# Substitutions in an antibody Fv against a DUF2141 domain-containing protein

The target is a DUF2141 domain-containing protein from Alphaproteobacteria.

Target sequence: MKIRVITLTILFLLSIRDLHAGKIKIMITNIQEEKGTIHYGVYNSAENFPKEKGKIYGGYMNVSEVIKNGLVISNLDEAYYAVAVYHDKNLNNQFDSFFSIPTESYGFSKNAPVFLGPPKFEDASFFVGESEEVELKIELR

Starting Fv, numbered sequentially along each chain: VH: EVQLVQSGAEVKKPGESLRISCKGSGYDFTLRRISWVRQMPGKGLEWMGRINPKSSGKNYSPSFQGHVTLSADKSISTAYLQWSSLKASDTAIYYCARSARGFPSYFDSWGQGTLVTVSS VL: DIQMTQSPSSLSASVGDRVTITCRASQSVHQDLNWYQQKPGKAPKLLIYAASTLASGVPSRFSGRLSGTDFTLTISSLQPEDFATYYCQQGFDDVFTFGQGTKVEIK

Predicted complex (target, then binder):
Amino acid sequence: MKIRVITLTILFLLSIRDLHAGKIKIMITNIQEEKGTIHYGVYNSAENFPKEKGKIYGGYMNVSEVIKNGLVISNLDEAYYAVAVYHDKNLNNQFDSFFSIPTESYGFSKNAPVFLGPPKFEDASFFVGESEEVELKIELR
Amino acid sequence: EVQLVQSGAEVKKPGESLRISCKGSGYDFTLRRISWVRQMPGKGLEWMGRINPKSSGKNYSPSFQGHVTLSADKSISTAYLQWSSLKASDTAIYYCARSARGFPSYFDSWGQGTLVTVSS
Amino acid sequence: DIQMTQSPSSLSASVGDRVTITCRASQSVHQDLNWYQQKPGKAPKLLIYAASTLASGVPSRFSGRLSGTDFTLTISSLQPEDFATYYCQQGFDDVFTFGQGTKVEIK
Repeated sequence: MKIRVITLTILFLLSIRDLHAGKIKIMITNIQEEKGTIHYGVYNSAENFPKEKGKIYGGYMNVSEVIKNGLVISNLDEAYYAVAVYHDKNLNNQFDSFFSIPTESYGFSKNAPVFLGPPKFEDASFFVGESEEVELKIELR
Repeated sequence: EVQLVQSGAEVKKPGESLRISCKGSGYDFTLRRISWVRQMPGKGLEWMGRINPKSSGKNYSPSFQGHVTLSADKSISTAYLQWSSLKASDTAIYYCARSARGFPSYFDSWGQGTLVTVSS
Repeated sequence: DIQMTQSPSSLSASVGDRVTITCRASQSVHQDLNWYQQKPGKAPKLLIYAASTLASGVPSRFSGRLSGTDFTLTISSLQPEDFATYYCQQGFDDVFTFGQGTKVEIK
């Protein structure tokens, strides 16, 4: 017991790192198929949210990698952010056309409500502090 | 126009101190992090560390931790790279680079470089 | 630290050739991989950020792709002004790292 406690304490102290910038860690839930890619966009204002034109960062990742690693967005400035995701099952890589193809699964940070179109930035937005790690879940619909 | 203007070339001896500068203009200096990047003669680029001028928060590469000091004076929009005791192996070109805003993981503007020569 | 391994270390190509440079990360860096061009005696210049997004003013003959931890920079039709050294850089970890560089020479 003493040896195990000392070992755990040492490993715990060695694994603790000071964050030097904001970080977002996202778990994507309700993924129906493991084929294709998860596309995501990061936004820091309401202007053009959630269109391709308005994103400050984004990309895509194979669904298998997203399940294994989640989505991690590192080295962020202190600000309000919103995240939009969709599952591109047929690999067409078209984010702005995403709302023209209703068969794709999609989600927004804070699971912001979607009625007659995309949510408002204010409903999806969350604050990331200078050295804060924010964890969230986005459920695909 | 965004500019990062670095101080001029330096010729020093081992053991001497040195501070080189990087002055930012054409943007709000406090809203962007500044990194320093070393390029030894005939070698590639090495990230040394960065400073957030707003908070004075610093982050160093382990290879440079304890050997150099980063600082900034936001009243004159200037970042500094400083050695308390130079080594001959510090002979290199040193660049300052400005991080992108919002997502500061890449450098969208670079200084012209400062050649530091350290020899007996 | 996350190591970035570039290949090849150098290459020679003719104007109009398609050129591909590869960068491999020692662990996942998600999309946080950037490409820079450096000409002799000049500061580096950003080409691509977030693996595939062209920086402002960069010609469309440059493109970036990723698959897992493998990243590629492609020049679809090499121009005389493209001979330079190219560097990848990961921005995922608190400690940024560059690849070793790839020198592109025109025959």

All structures and binding effects here are computed estimates that only experiments could confirm.

## Trial 1: VH F103W and VL F96L

The variant with VH F103W and VL F96L is predicted to bind far less strongly than the reference, initially the starting design. VH F103 in CDR-H3 rests against target Y57, I73 and L76, while VL F96 in CDR-L3 lies against target N75. The variant cannot be placed reliably, so its contacts are unknown. Tryptophan may crowd the first site and leucine may underfill the second, but their effects cannot be separated.

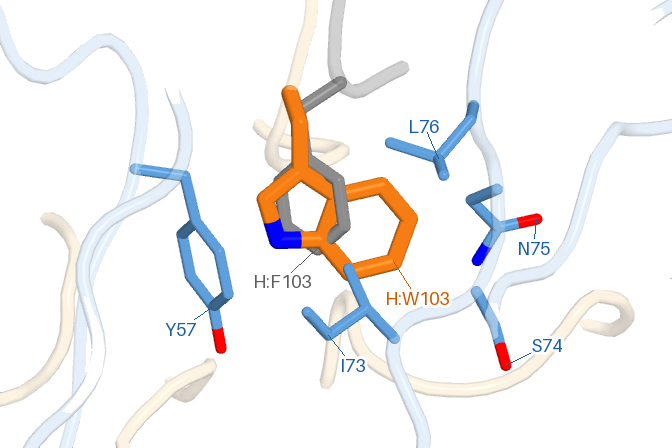
VH F103W near target Y57, I73 and L76, with the old side chain gray, the new one orange and target residues blue. The close-ups each come from a single predicted structure, whose polar contacts are dashed; the text goes by what most predictions agree on, which may be fewer bonds.

## Trial 2: VH R33L and VH N59R

VH R33L with VH N59R appears highly detrimental to predicted binding. R33 in CDR-H1 forms a salt bridge with target D77, whereas N59 in CDR-H2 has no persistent partner. No dependable complex emerges for the variant. Leucine cannot pair with a carboxylate, making the lost charge a plausible cause, though N59R may contribute.

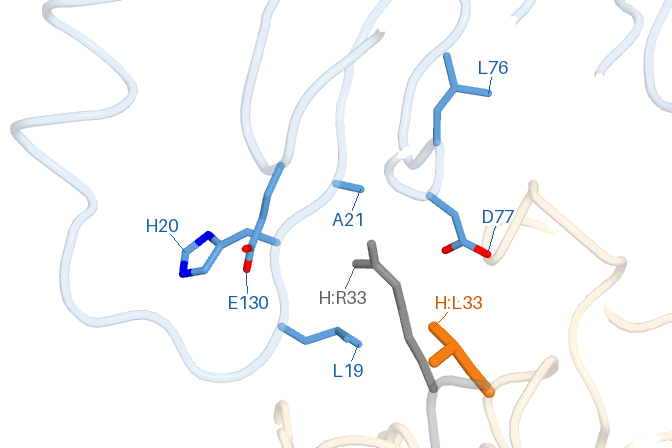
VH R33L beside target A21, D77 and E130.

## Trial 3: VH N52R and VL Q31W

It would seem that VH N52R and VL Q31W leave predicted affinity much lower. VH N52 in CDR-H2 hydrogen-bonds to target E130. VL Q31 in CDR-L1 sits against target Y40 and G59 and bonds to the backbone of target Y60. Both replacements are bulkier and may not fit, but the variant's position is too uncertain to show a cause.

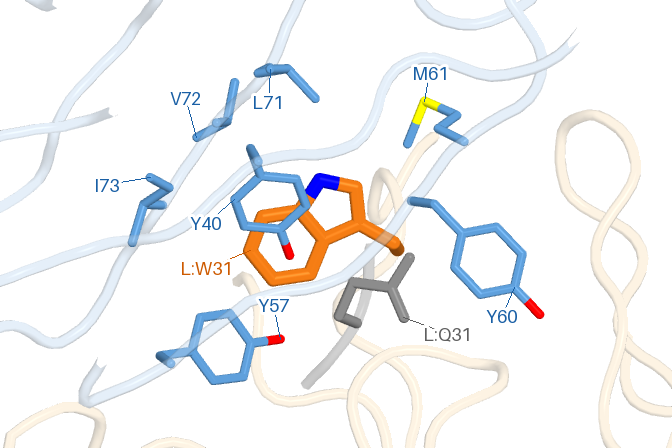
VL Q31W among target Y40, Y57, Y60 and M61.

## Trial 4: VL G91S

Set against the reference, the VL G91S variant is predicted to bind more weakly. This CDR-L3 position keeps its backbone hydrogen bond to target N75, but the Fv shifts. VH P104 trades target N75 and L76 for Y57, and VL Q31 loses touch with target Y40. Even a small side chain here seems to disturb how the neighboring loops sit.

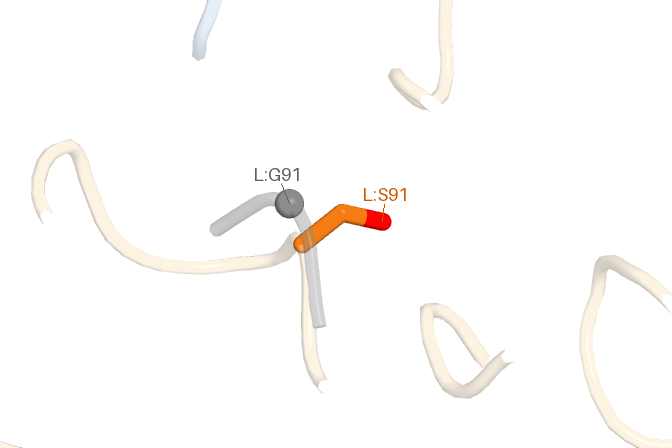
The site of VL G91S, with no target residue near enough to be drawn.

## Trial 5: VL F96I

The computed outcome of VL F96I is a greatly destabilized complex. The phenylalanine lies against target N75, and with isoleucine no credible binding arrangement is found. Since both are hydrophobic, the ring's size or flat shape probably matters. That would also fit trial 1, which puts leucine here.

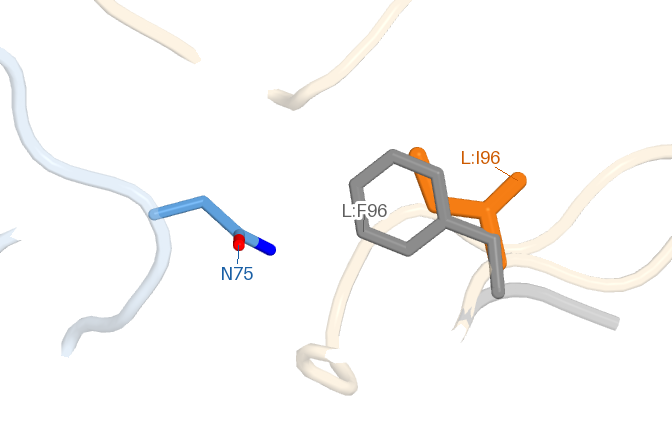
VL F96I next to target N75.

## Trial 6: VH K58T and VL T53N

Given VH K58T and VL T53N, the model expects essentially unaltered binding. Neither original residue has a steady contact. VH T58 in CDR-H2 now makes backbone hydrogen bonds with target I16 and D18, and VL N53 in CDR-L2 bonds to the backbone of target G58. VH R33 and N52 also reach target D18, while VL F96 leaves target N75. The added contacts bring no clear predicted gain, and the starting design remains the reference.

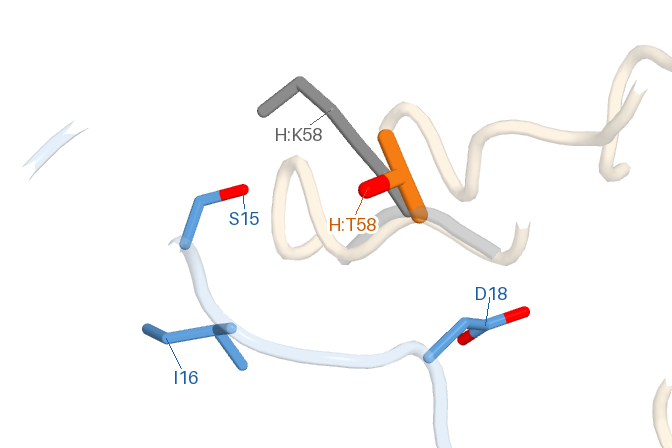
VH K58T near target S15, I16 and D18, with the old binder laid onto the new pose.

## Trial 7: VL H30F and VL Q31N

The variant with VL H30F and VL Q31N is predicted to bind more strongly than the reference. In CDR-L1, H30 touches target M61 and V72, and F30 extends that contact to N69 and L71. The less polar ring probably suits this largely hydrophobic patch.

The shorter N31 stays against target Y40 and now hydrogen-bonds to it, while exchanging a bond to the target Y60 backbone for one to G58. VL F92 also gains contact with target S74. Either substitution could account for the improvement, and both carry forward into the new reference.

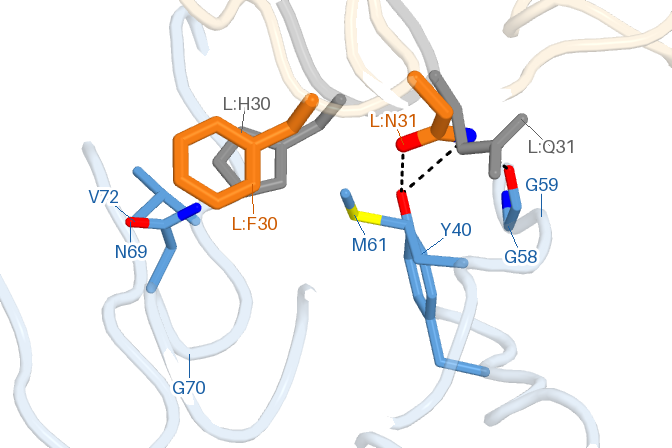
VL H30F and VL Q31N with target Y40, G58, M61, N69 and V72.

## Trial 8: VH R33F

VH R33F appears severely detrimental to predicted binding. In the current reference, R33 forms salt bridges with target D18 and D77. Phenylalanine offers neither charge nor a side-chain hydrogen bond, and the variant has no reliable placement. This single substitution isolates the position and supports the inference from trial 2 that the acidic site needs a positive partner.

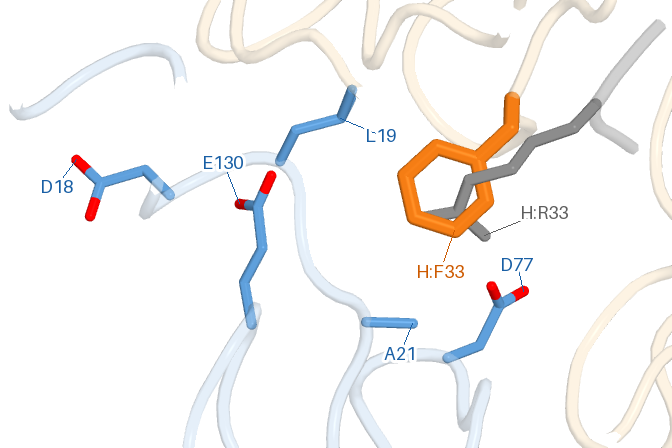
VH R33F near target D18, D77 and E130.

## Trial 9: VH N52H and VH Y106L

It would seem that VH N52H and VH Y106L leave computed affinity far lower. In this reference, N52 hydrogen-bonds to target D18, and Y106 in CDR-H3 leans on target Y57. Histidine changes the hydrogen-bonding geometry and leucine removes an aromatic contact. With the resulting complex unresolved, either could be responsible.

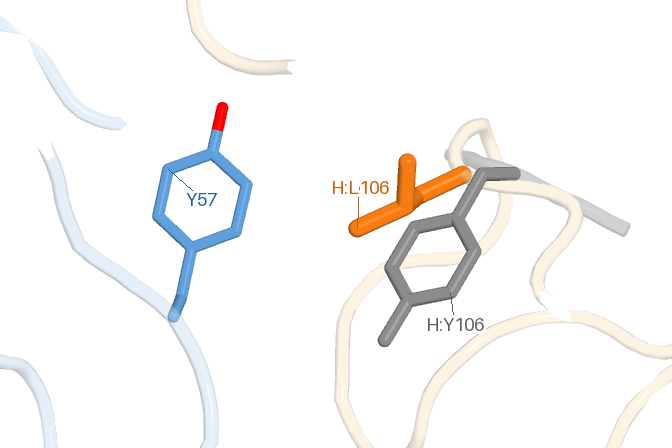
VH Y106L beside target Y57.

## Trial 10: VH F103V

Compared with the reference, the VH F103V variant is predicted to bind tighter. F103 touches target V42, I56, Y57, I73 and L76, while valine retains only Y57 and I73, so the contacts alone do not explain the gain. A compact hydrophobic side chain may fit with less strain, which would agree with the tryptophan result in trial 1. F103V joins the reference.

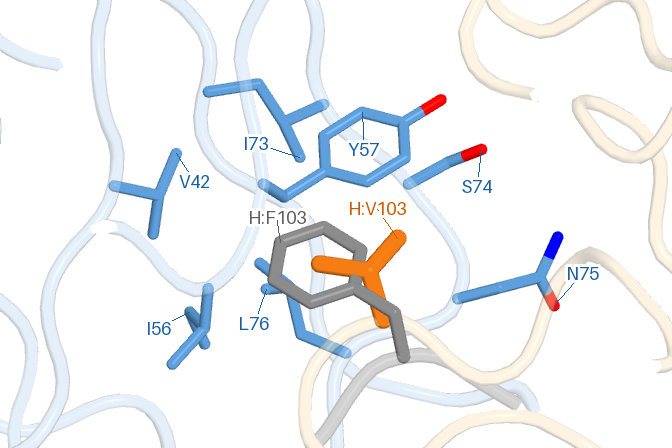
VH F103V among target V42, I56, Y57, I73 and L76.

## Trial 11: VL F30Y and VL G91F

Together, VL F30Y and VL G91F are predicted to destabilize the complex greatly. Y30 keeps the contacts of phenylalanine and adds a hydrogen bond to the backbone of target N69, and F91 keeps the backbone bond to target N75. The losses fall in CDR-H3: VH G102 gives up its backbone-to-backbone bond with target D77, and VH P104 moves from target N75 and L76 to Y57. That same move follows G91S in trial 4, making position 91 the likelier cause, although F30Y is not tested alone.

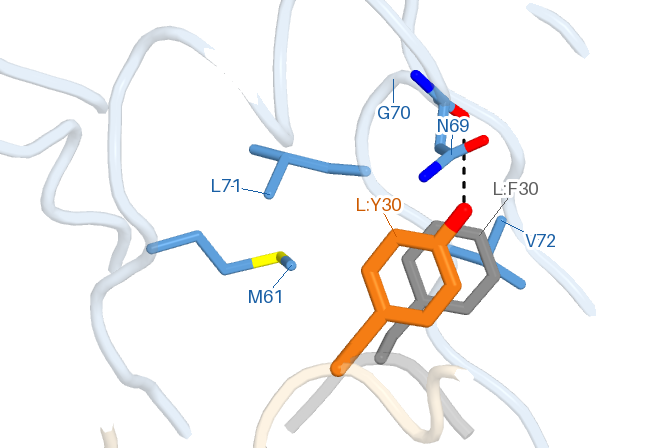
VL F30Y against target M61, N69, L71 and V72.

## Trial 12: VH R33Y and VL D94P

Given VH R33Y and VL D94P, the model expects sharply diminished binding. Tyrosine replaces the salt bridges to target D18 and D77 with a neutral hydrogen bond to D77. In CDR-L3, D94 touches and hydrogen-bonds to target H20, whereas proline only grazes target L19 and N75.

The Fv shifts, gaining contacts with target I56, Y60 and M61 but losing the VH R50 salt bridge to target D18 and the VH G102 bonds to target D77. A hydroxyl seems a poor replacement for arginine's charge, though proline may share the blame.

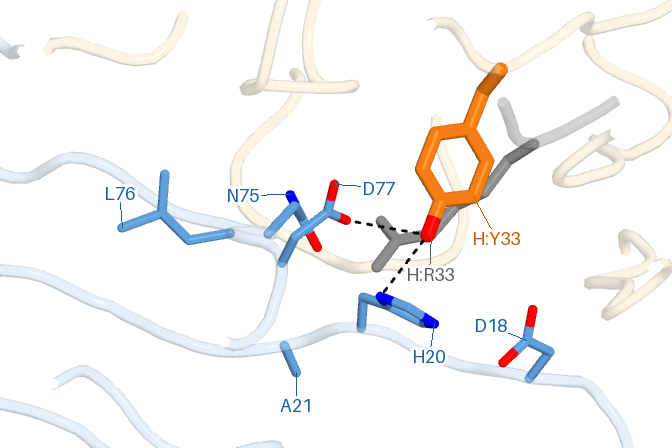
VH R33Y near target D18, H20 and D77.

## Trial 13: VH R33Y and VL Y49E

The variant with VH R33Y and VL Y49E is predicted to bind much less strongly than the reference. The arginine needed for the salt bridges to target D18 and D77 is again removed, and the framework residue VL Y49, which rests on target Y57, becomes a charged glutamate. No trustworthy complex results. Losing R33 could be enough, so this says little about Y49E itself.

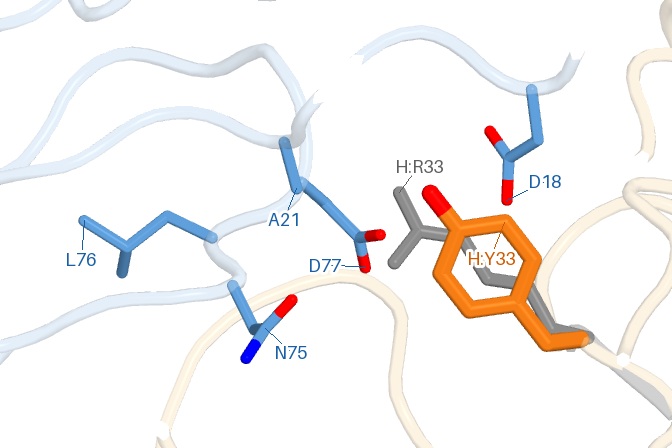
VH R33Y near target D18 and D77, with the variant laid onto the earlier design's pose.

## Trial 14: VH S105A and VL D32Q

VH S105A with VL D32Q appears beneficial to predicted binding. VH position 105 in CDR-H3 only brushes target Y57 and N75, as either serine or alanine. In CDR-L1, D32 hydrogen-bonds to target Y57, while the longer, neutral Q32 lies along target Y57, I73 and S74 and bonds to the S74 backbone.

VH R50 gains a hydrogen bond to target N75, and VH R33, R50 and K58 lose their links to target D18, suggesting that those links are dispensable. The contacts point toward D32Q, but neither substitution is isolated. Both carry forward.

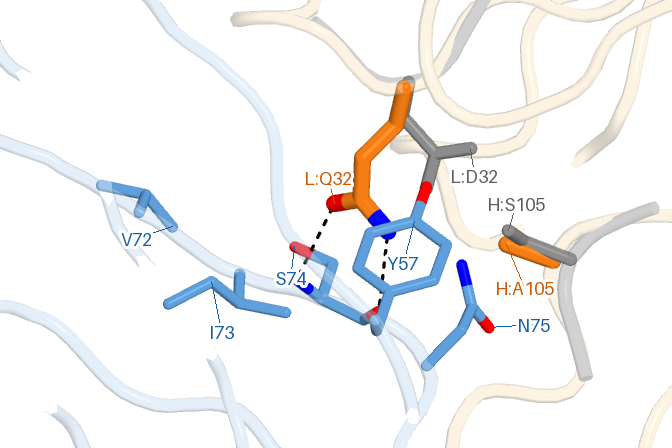
VL D32Q and VH S105A with target Y57, I73, S74 and N75.

## The resulting design

The best design overall comes from trial 14 and carries VH F103V and S105A with VL H30F, Q31N and D32Q. Its interface is modelled with confidence, and it is predicted to bind far better than the starting Fv.

Final sequence: VH: EVQLVQSGAEVKKPGESLRISCKGSGYDFTLRRISWVRQMPGKGLEWMGRINPKSSGKNYSPSFQGHVTLSADKSISTAYLQWSSLKASDTAIYYCARSARGVPAYFDSWGQGTLVTVSS VL: DIQMTQSPSSLSASVGDRVTITCRASQSVFNQLNWYQQKPGKAPKLLIYAASTLASGVPSRFSGRLSGTDFTLTISSLQPEDFATYYCQQGFDDVFTFGQGTKVEIK

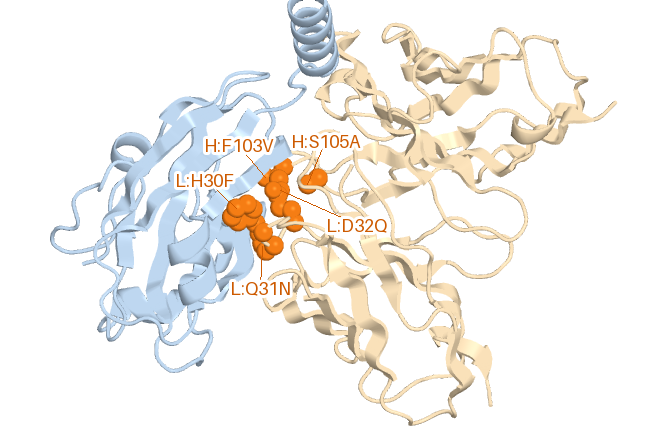
The whole final complex, with the target pale blue, the binder pale orange and side chains that differ from the start as orange spheres.

## What the predictions favor against this target

The predictions favor a binder that engages target Y57 and the stretch from V72 to D77. Target D77 takes a salt bridge from VH R33 and hydrogen bonds from the VH G102 backbone. Target N75 is held by VH R50, VH P104, VL F96 and the backbone of VL 91 to 93. Around target Y57, the favored design has a compact hydrophobic valine at VH 103, a neutral glutamine at VL 32, and tyrosines at VH 106 and VL 49.

In CDR-L1, the favored pairing is phenylalanine at VL 30, covering target M61, L71 and V72, and a short amide at VL 31, bonding to target Y40 and the G58 backbone.

The predictions argue against uncharged replacements for VH R33, side chains at VL G91 and aliphatic replacements for VL F96. Extra bulk at VH 52, VH 103 or VL 31 is also suspect, though seen only in paired substitutions. Additional peripheral hydrogen bonds seem to matter less than keeping CDR-H3 seated against target N75, L76 and D77.